# Designing a binder for an acidic, Phe72-centred surface: worked trials

The target is a nucleotidyltransferase domain-containing protein from Bacteroidales.

Target sequence: MSTGLSELHVNILKTLCRHYPEIESIVLFCSRAKGCAKQGSDIDIAIKGAHVSLDTIMHLCSELEESTLPFFVDVLHYDTIKNHALQEHIGNVGITL

Starting binder sequence: MSSLEIALRMAVRRALARILFGEGHDLKGVPKAEFARKLKEAKDEATRRKLVEILKKDYPDLYRELEEPEKEISRAMDKLIAAQ

A model of the two together, with the target as the first chain:
Amino acid sequence: MSTGLSELHVNILKTLCRHYPEIESIVLFCSRAKGCAKQGSDIDIAIKGAHVSLDTIMHLCSELEESTLPFFVDVLHYDTIKNHALQEHIGNVGITL
Amino acid sequence: MSSLEIALRMAVRRALARILFGEGHDLKGVPKAEFARKLKEAKDEATRRKLVEILKKDYPDLYRELEEPEKEISRAMDKLIAAQ
């Protein structure tokens, strides 16, 4: 699946995530919500890392919000996703950056 | 910024998404500028009261940690508007 993001926006995501060494991998995916069938499908990131904490997520979200990205990005911690169907979806359709 | 301040900001943003765009909405696919425009149009006391109610109900642990919840939640809303 195409990310729908420019190379500039992908580089911003990578740069911000690299501030947190506990983040081992970054996966972009599109929500399966009905809105994903329209232009400008929603974009999420799922970060992988056994030592990623809530504090990691909260600070990353704050940096993403304050960044030059023109849209909001939700952050999930892949390793702790309880919904098996969602975790499998991300694994199947996500794009590792 | 403290962890409590970050948590409040995140909760307020999420609650505002529900008020402005409907239950279950999470701002995905919404430009930051569009959120700002819609929020400015809904900057009123009814929105502030609904925001307080949502945080009290759905984020009870966070709400309990605030010293002046109604004032702090309203201020967080104002900061989100000003950041646009």

A structure prediction model supplies every structure and every change in binding below; none of it has been measured in the lab.

## Trial 1: positions 3 and 6

What happens when the binder's first helix takes two swaps, serine 3 to alanine and isoleucine 6 to valine? In the parent sequence, meaning the best design so far, Ser3 hydrogen-bonds to the target's Asp55, and Ile6 packs against the target's Met58 and His59.

Computed binding stays about level, and the parent sequence is kept. The model finds no reliable placement for this variant, so its new contacts cannot be read. Both swaps trim side chains without adding charge, which may be why the pair costs so little.

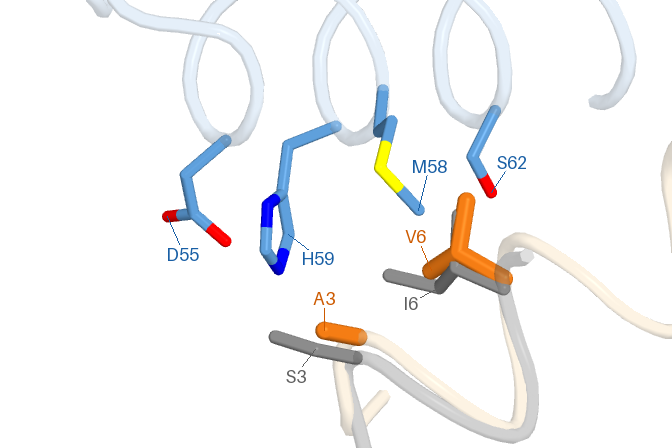
Serine 3 to alanine and isoleucine 6 to valine, near the target's Asp55, Met58, His59 and Ser62, with the old side chains gray, the new ones orange and the target's residues blue. These views use one predicted model apiece and draw its polar contacts as dashes; the description keeps to bonds found in a majority of the models.

## Trial 2: positions 26 and 30

The loop after helix 1 holds Asp26, a negative residue close to the target's Asp42 and Asp74, which are negative too. Val30, further along, only grazes the target's Phe71 and Phe72. How does the design respond to aspartate 26 to proline together with valine 30 to glycine?

By the model, it is about as likely to bind as before, so neither swap is carried forward. The pose is again too uncertain to show new contacts. One swap removes a like-charge clash and the other removes apolar bulk, so opposing effects could be cancelling, though the pair cannot show this.

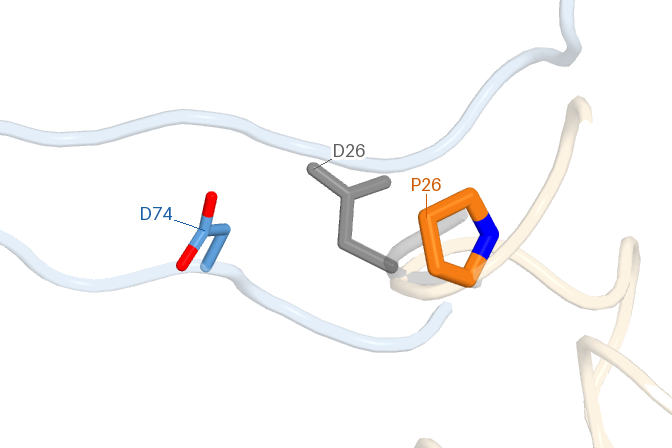
Aspartate 26 to proline, with the target's Asp74.

## Trial 3: positions 9 and 13

Two arginines on helix 1 face the target's acidic pair. Arg9 forms salt bridges with Glu65 and Glu66, while Arg13 forms one with Glu65 and also packs on Phe72. What follows from arginine 9 to alanine and arginine 13 to isoleucine?

The variant is predicted to bind more weakly, and the parent sequence stands. No dependable pose emerges. The likely reason is charge: neither alanine nor isoleucine can pair with a glutamate. The trial does not say which arginine matters more.

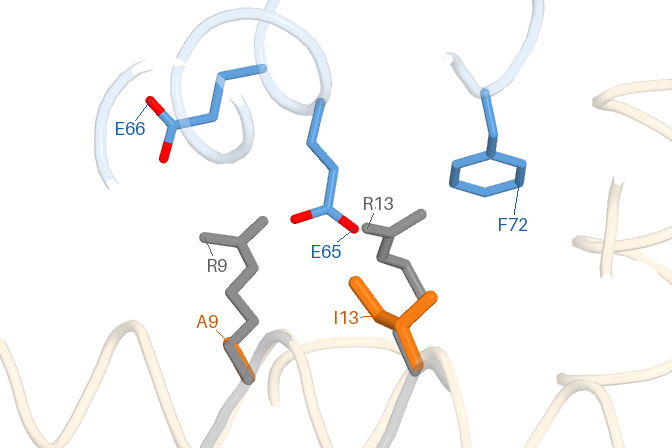
Arginine 9 to alanine and arginine 13 to isoleucine, laid onto the earlier design's pose, with the target's Glu65, Glu66 and Phe72.

## Trial 4: positions 13 and 32

Lys32, on the binder's second helix, is a busy residue. Its side chain hydrogen-bonds to the target's backbone at Leu64, Glu65, Ser67 and Leu69 and packs on Glu65, Pro70, Phe71 and Phe72; its own backbone bonds to that of Pro70. Can arginine take over in lysine 32 to arginine, when arginine 13 to tyrosine comes with it and gives up the salt bridge to Glu65?

This pair is less likely to bind, by the model, and is dropped. Its contacts cannot be read with confidence. Arginine keeps the positive charge but is larger, so it may not fit where lysine does; the lost charge at position 13 could equally be to blame.

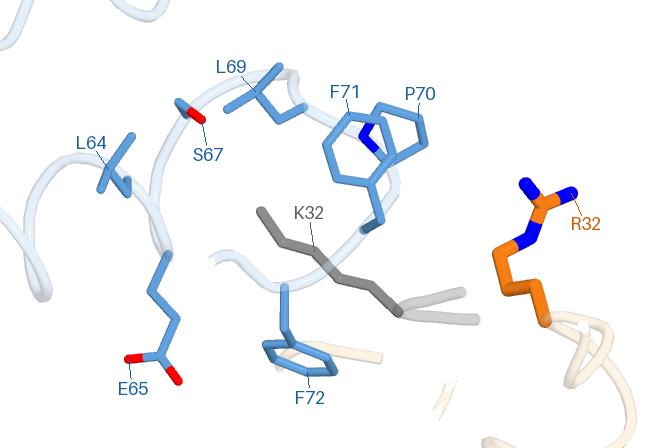
Lysine 32 to arginine, laid onto the earlier design's pose, with the target's Leu64, Glu65, Ser67, Leu69, Pro70, Phe71 and Phe72.

## Trial 5: position 3

Ser3 returns, this time alone: serine 3 to tryptophan. A small polar residue that hydrogen-bonds to the target's Asp55 gives way to a large aromatic one. Is the extra surface worth the exchange?

Computed binding hardly moves, and serine stays. With no trustworthy pose, the contacts do not explain the result. Taken with the first trial, it suggests that the hydrogen bond to Asp55 is not essential to the prediction.

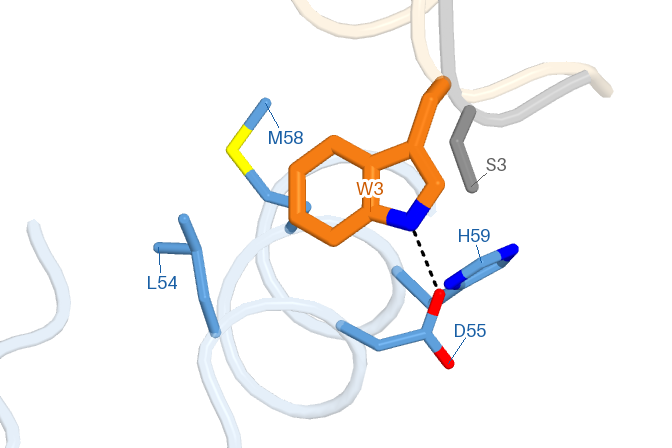
Serine 3 to tryptophan, with the target's Leu54, Asp55, Met58 and His59.

## Trial 6: positions 13 and 32

Suppose arginine 13 to tyrosine is paired instead with lysine 32 to valine. The old residues are those of the fourth trial: Arg13 at Glu65 and Phe72, and Lys32 with its hydrogen bonds to the target's backbone from Leu64 to Leu69. What does a short apolar side chain do in the lysine's place?

The model expects weaker binding, and the parent sequence remains. The pose is unreliable once more. Valine has no polar group with which to replace the lysine's hydrogen bonds, a probable cost, but the swap at position 13 is still mixed in.

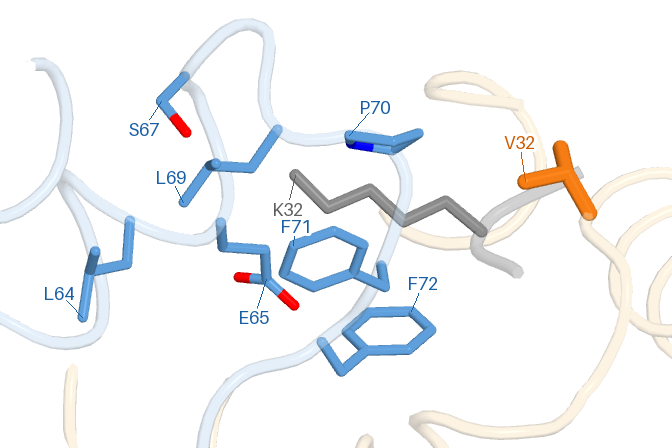
Lysine 32 to valine, laid onto the earlier design's pose, with the target's Leu64, Glu65, Ser67, Leu69, Pro70, Phe71 and Phe72.

## Trial 7: positions 10, 30 and 31

Three swaps now come together: methionine 10 to leucine on helix 1, and valine 30 to isoleucine and proline 31 to lysine in the loop. Met10 packs on the target's Met58, Val30 skims Phe71 and Phe72, and Pro31 skims Pro70. Where does the trio take the design?

It is predicted to bind much more tightly, and all three swaps enter the parent sequence. Leu10 now packs on Cys61 and Ser62 as well as Met58, while Ile30 and Lys31 still make only light contact. Nearby, Arg13 adds a salt bridge to Glu66 and Arg14 gains one to Glu65, though Arg9 loses its own to Glu65. The broader apolar contact of Leu10 may help, but the three swaps are not separated.

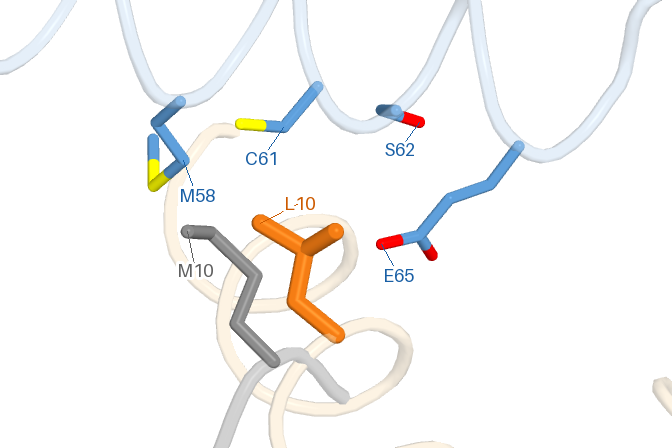
Methionine 10 to leucine, with the target's Met58, Cys61, Ser62 and Glu65.

## Trial 8: position 6

Ile6 packs on the target's Met58 and His59. Consider isoleucine 6 to methionine, by itself: one apolar side chain for another, longer and more flexible. Does the position care?

Computed binding drops sharply, so isoleucine is retained. Yet Met6 still packs on both Met58 and His59. The one listed loss is elsewhere, in the salt bridge from the binder's Arg14 to Glu65. The local contacts do not account for so large a fall.

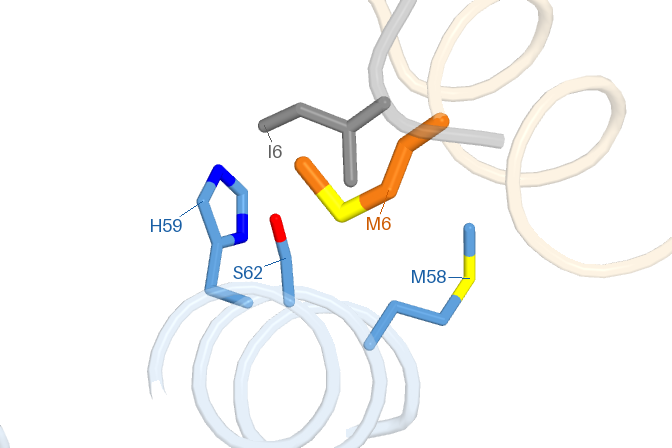
Isoleucine 6 to methionine, with the target's Met58, His59 and Ser62.

## Trial 9: positions 3, 27 and 28

Next come serine 3 to asparagine, leucine 27 to aspartate and lysine 28 to valine. Ser3 bonds to the target's Asp55, and Leu27 packs on Phe72. Lys28 sits among Asp42, Asp44 and Asp74, with a salt bridge to Asp44 and a hydrogen bond to Ser31, though the target's Arg32 is also near. What is the net effect?

The variant is less likely to bind, by the model, and none of the three is kept. Asn3 holds the bond to Asp55 and also packs on Met58, but Asp27 has no steady contact and Val28 just brushes Asp42. The loop seems to have traded apolar contact and positive charge for a poorer match to Phe72 and the aspartates.

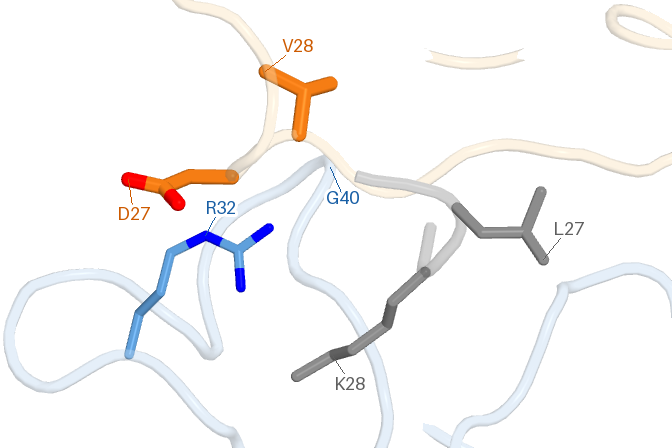
Leucine 27 to aspartate and lysine 28 to valine, with the old binder laid onto the new pose and the target's Arg32 and Gly40.

## Trial 10: positions 76 and 77

Far from the loop, on the binder's fifth helix, Ala76 and Met77 have no steady contact with the target. Can alanine 76 to isoleucine and methionine 77 to phenylalanine matter at all?

They do: predicted binding is stronger, and both swaps are carried forward. Neither new residue touches the target. At the interface, Lys28 picks up packing on Val73 and drops it on Asp42, while Lys32 loses a hydrogen bond to Ser67. Those changes do not explain the gain; larger apolar side chains might steady the binder's own fold, but that is a guess.

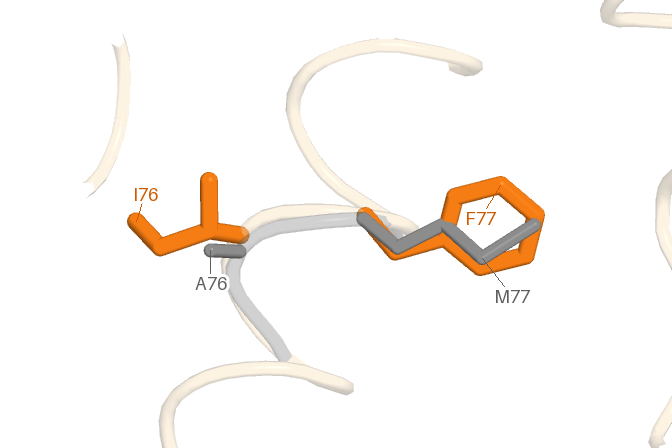
Alanine 76 to isoleucine and methionine 77 to phenylalanine, with no target residue close enough to be drawn.

## Trial 11: positions 27, 30 and 31

Back in the loop, the swaps are leucine 27 to isoleucine, isoleucine 30 to lysine and lysine 31 to proline. Leu27 and Ile30 both pack on the target's Phe72, with Ile30 also joined to it backbone to backbone, and Lys31 lies lightly against Pro70 and Phe71. Does the new arrangement serve as well?

By the model, binding is weaker, and the parent sequence holds. Ile27 still packs on Phe72, and Lys30 keeps the backbone bond but not the packing. A charged side chain is a poorer partner for an aromatic ring than an apolar one, which may contribute, though three swaps share the result.

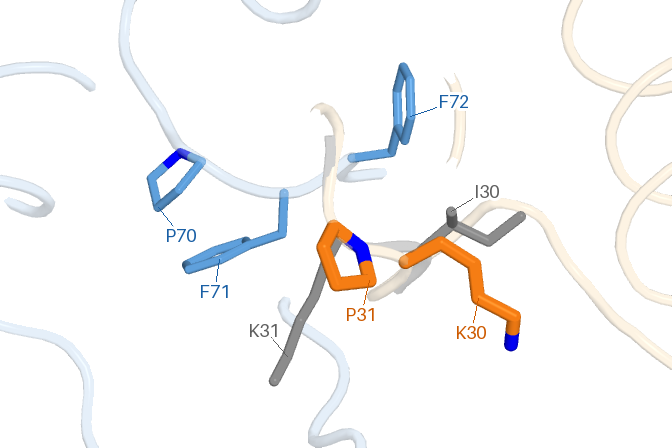
Isoleucine 30 to lysine and lysine 31 to proline, with the target's Pro70, Phe71 and Phe72.

## Trial 12: position 10

Leu10 packs on the target's Met58, Cys61 and Ser62. What if leucine 10 to phenylalanine puts an aromatic ring there?

The ring is predicted to weaken binding, and leucine stays. Phe10 still reaches Met58 and Cys61 but no longer packs on Ser62. Its size is the likely problem, since both side chains are apolar.

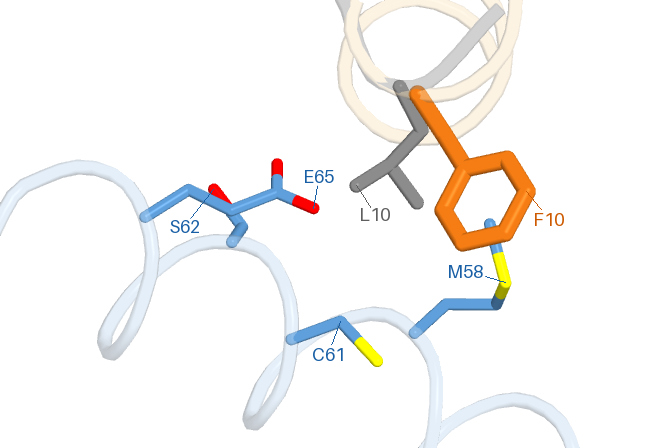
Leucine 10 to phenylalanine, with the target's Met58, Cys61, Ser62 and Glu65.

## Trial 13: position 29

Gly29 has no side chain, and its backbone hydrogen-bonds to the backbone of the target's Ser41 and Phe72. How well does the loop accept glycine 29 to glutamine?

Computed binding goes down by a large margin, and the swap is discarded. Gln29 has no steady contact with the target. Lys28 gains a salt bridge to Asp74 but stops packing on Asp44, and contacts from Leu10 to Met58 and Arg14 to Glu65 disappear. The added side chain probably disturbs the close backbone pairing.

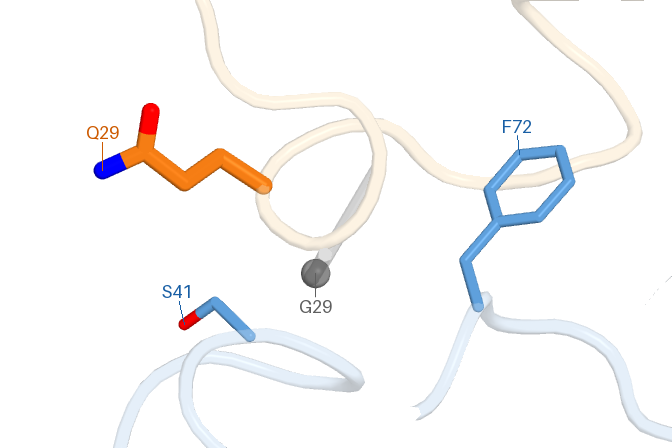
Glycine 29 to glutamine, with the target's Ser41 and Phe72.

## Trial 14: position 27

Now leucine 27 to glutamine stands alone. The side chains are similar in size, but glutamine is polar, and Leu27 packs on the target's Phe72. Is size enough?

The variant is far less likely to bind, by the model, and leucine is kept. Gln27 does still pack on Phe72, but the salt bridges from Arg13 to Glu66 and from Arg14 to Glu65 go, as does Lys28's packing on Asp44. A polar group against an aromatic ring is the plausible fault.

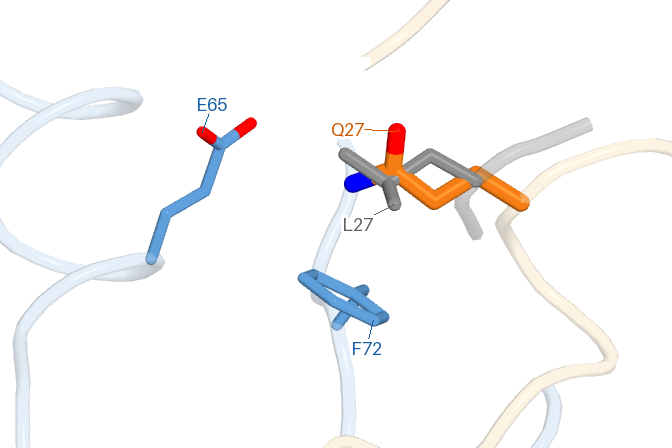
Leucine 27 to glutamine, with the target's Glu65 and Phe72.

## Trial 15: positions 14 and 28

Two positive residues become neutral here: arginine 14 to glutamine and lysine 28 to glutamine. Arg14 has a salt bridge to the target's Glu65. Lys28 has one to Asp44, hydrogen-bonds to Ser31, and packs on Asp44, Val73 and Asp74. Can hydrogen bonding replace charge?

The model predicts much weaker binding, and both are rejected. Gln14 makes no steady contact. Gln28 stays engaged, with hydrogen bonds to Asp44 and to the backbone of Ile43, and packing on Asp42, Asp44 and Asp74. Losing two positive charges beside acidic residues is the likely cost, with the shares unknown.

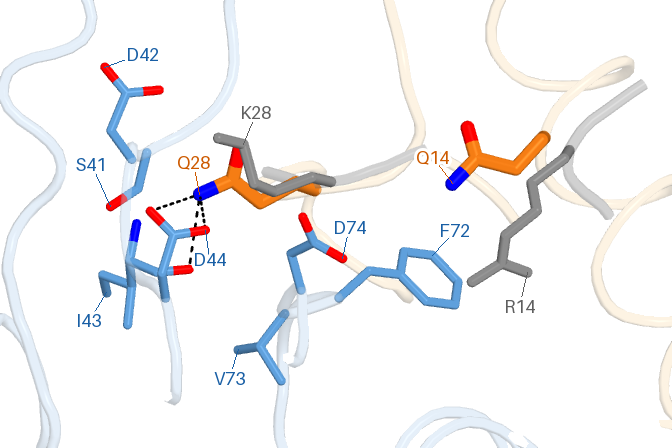
Arginine 14 to glutamine and lysine 28 to glutamine, with the target's Ser41, Asp42, Ile43, Asp44, Phe72, Val73 and Asp74.

## Trial 16: positions 14 and 35

Arg14 is changed again, in arginine 14 to leucine, alongside phenylalanine 35 to leucine on helix 2. Arg14 pairs with the target's Glu65, and Phe35 packs on Phe72. What becomes of the interface?

Predicted binding falls steeply, and the parent sequence stays. No reliable pose remains to inspect. Leucine cannot form the salt bridge to Glu65, and it offers no aromatic ring to Phe72; either loss, or both, could be responsible.

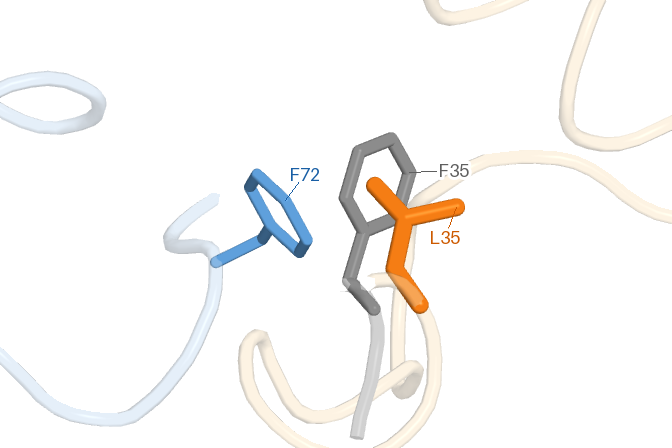
Phenylalanine 35 to leucine, with the target's Phe72.

## Trial 17: position 26

Asp26 has no steady contact in the parent sequence, though in the starting design it lies close to the target's Asp42 and Asp74. What does aspartate 26 to alanine do on its own?

The design is predicted to bind more tightly, and the swap is adopted. Ala26 has no steady contact either, so the gain does not come from a new one. Removing a negative charge near an acidic patch is the probable reason.

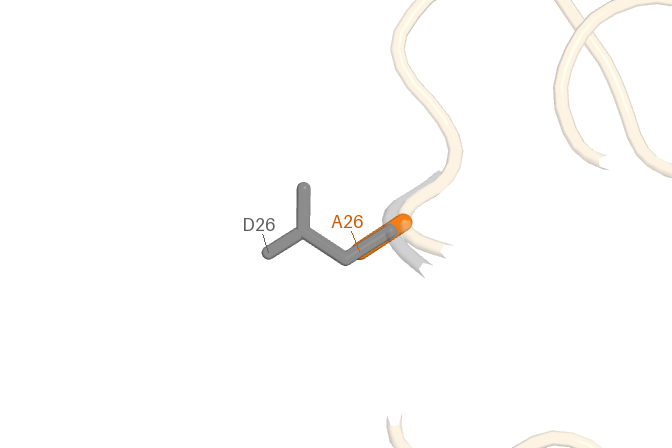
Aspartate 26 to alanine, with no target residue close enough to be drawn.

## The final design

The last variant is the best of the series, and its computed binding is far above that of the starting design. It carries leucine 10, alanine 26, isoleucine 30, lysine 31, isoleucine 76 and phenylalanine 77.

Final binder sequence: MSSLEIALRLAVRRALARILFGEGHALKGIKKAEFARKLKEAKDEATRRKLVEILKKDYPDLYRELEEPEKEISRIFDKLIAAQ

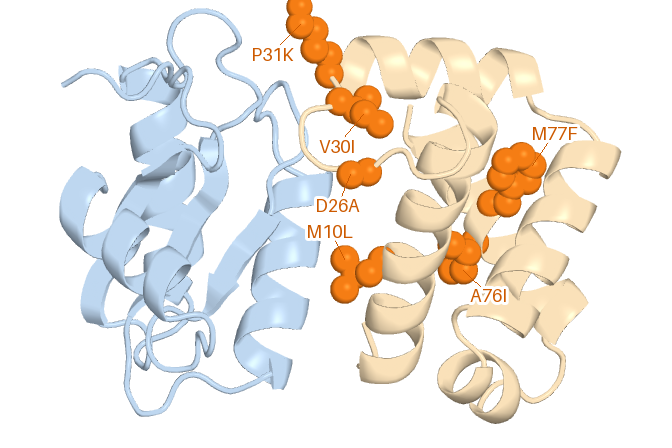
The whole final complex, with the target pale blue, the binder pale orange and the side chains that differ from the start shown as orange spheres.

## What this target wants from a binder

The predictions favor positive side chains facing the target's acidic residues. Arg9, Arg13 and Arg14 meet Glu65 and Glu66, and Lys28 meets Asp44. Every variant that neutralizes any of them does worse, though always in company, so no single charge has a proven share. Lys32 reaches the target's backbone between Leu64 and Leu69; arginine and valine both fail there, but each time with Arg13 also changed.

Around Phe72, the predictions favor apolar contact. Leucine at position 27 has the clearest support, since glutamine alone is much worse. Isoleucine at 30 and phenylalanine at 35 fit the same pattern, without a test of either alone. Position 29 is best left as glycine, whose backbone pairs with the target's.

Against Met58, fit matters as well as greasiness. Leucine at 10 beats phenylalanine, and isoleucine at 6 far outdoes methionine, for reasons the contacts leave open. Position 3 is forgiving: tryptophan does about as well as serine.

The things to avoid are negative charge near Asp42 and Asp74, a side chain at position 29, and polar groups against Phe72. Residues away from the interface deserve attention too, as the paired swaps at 76 and 77 suggest.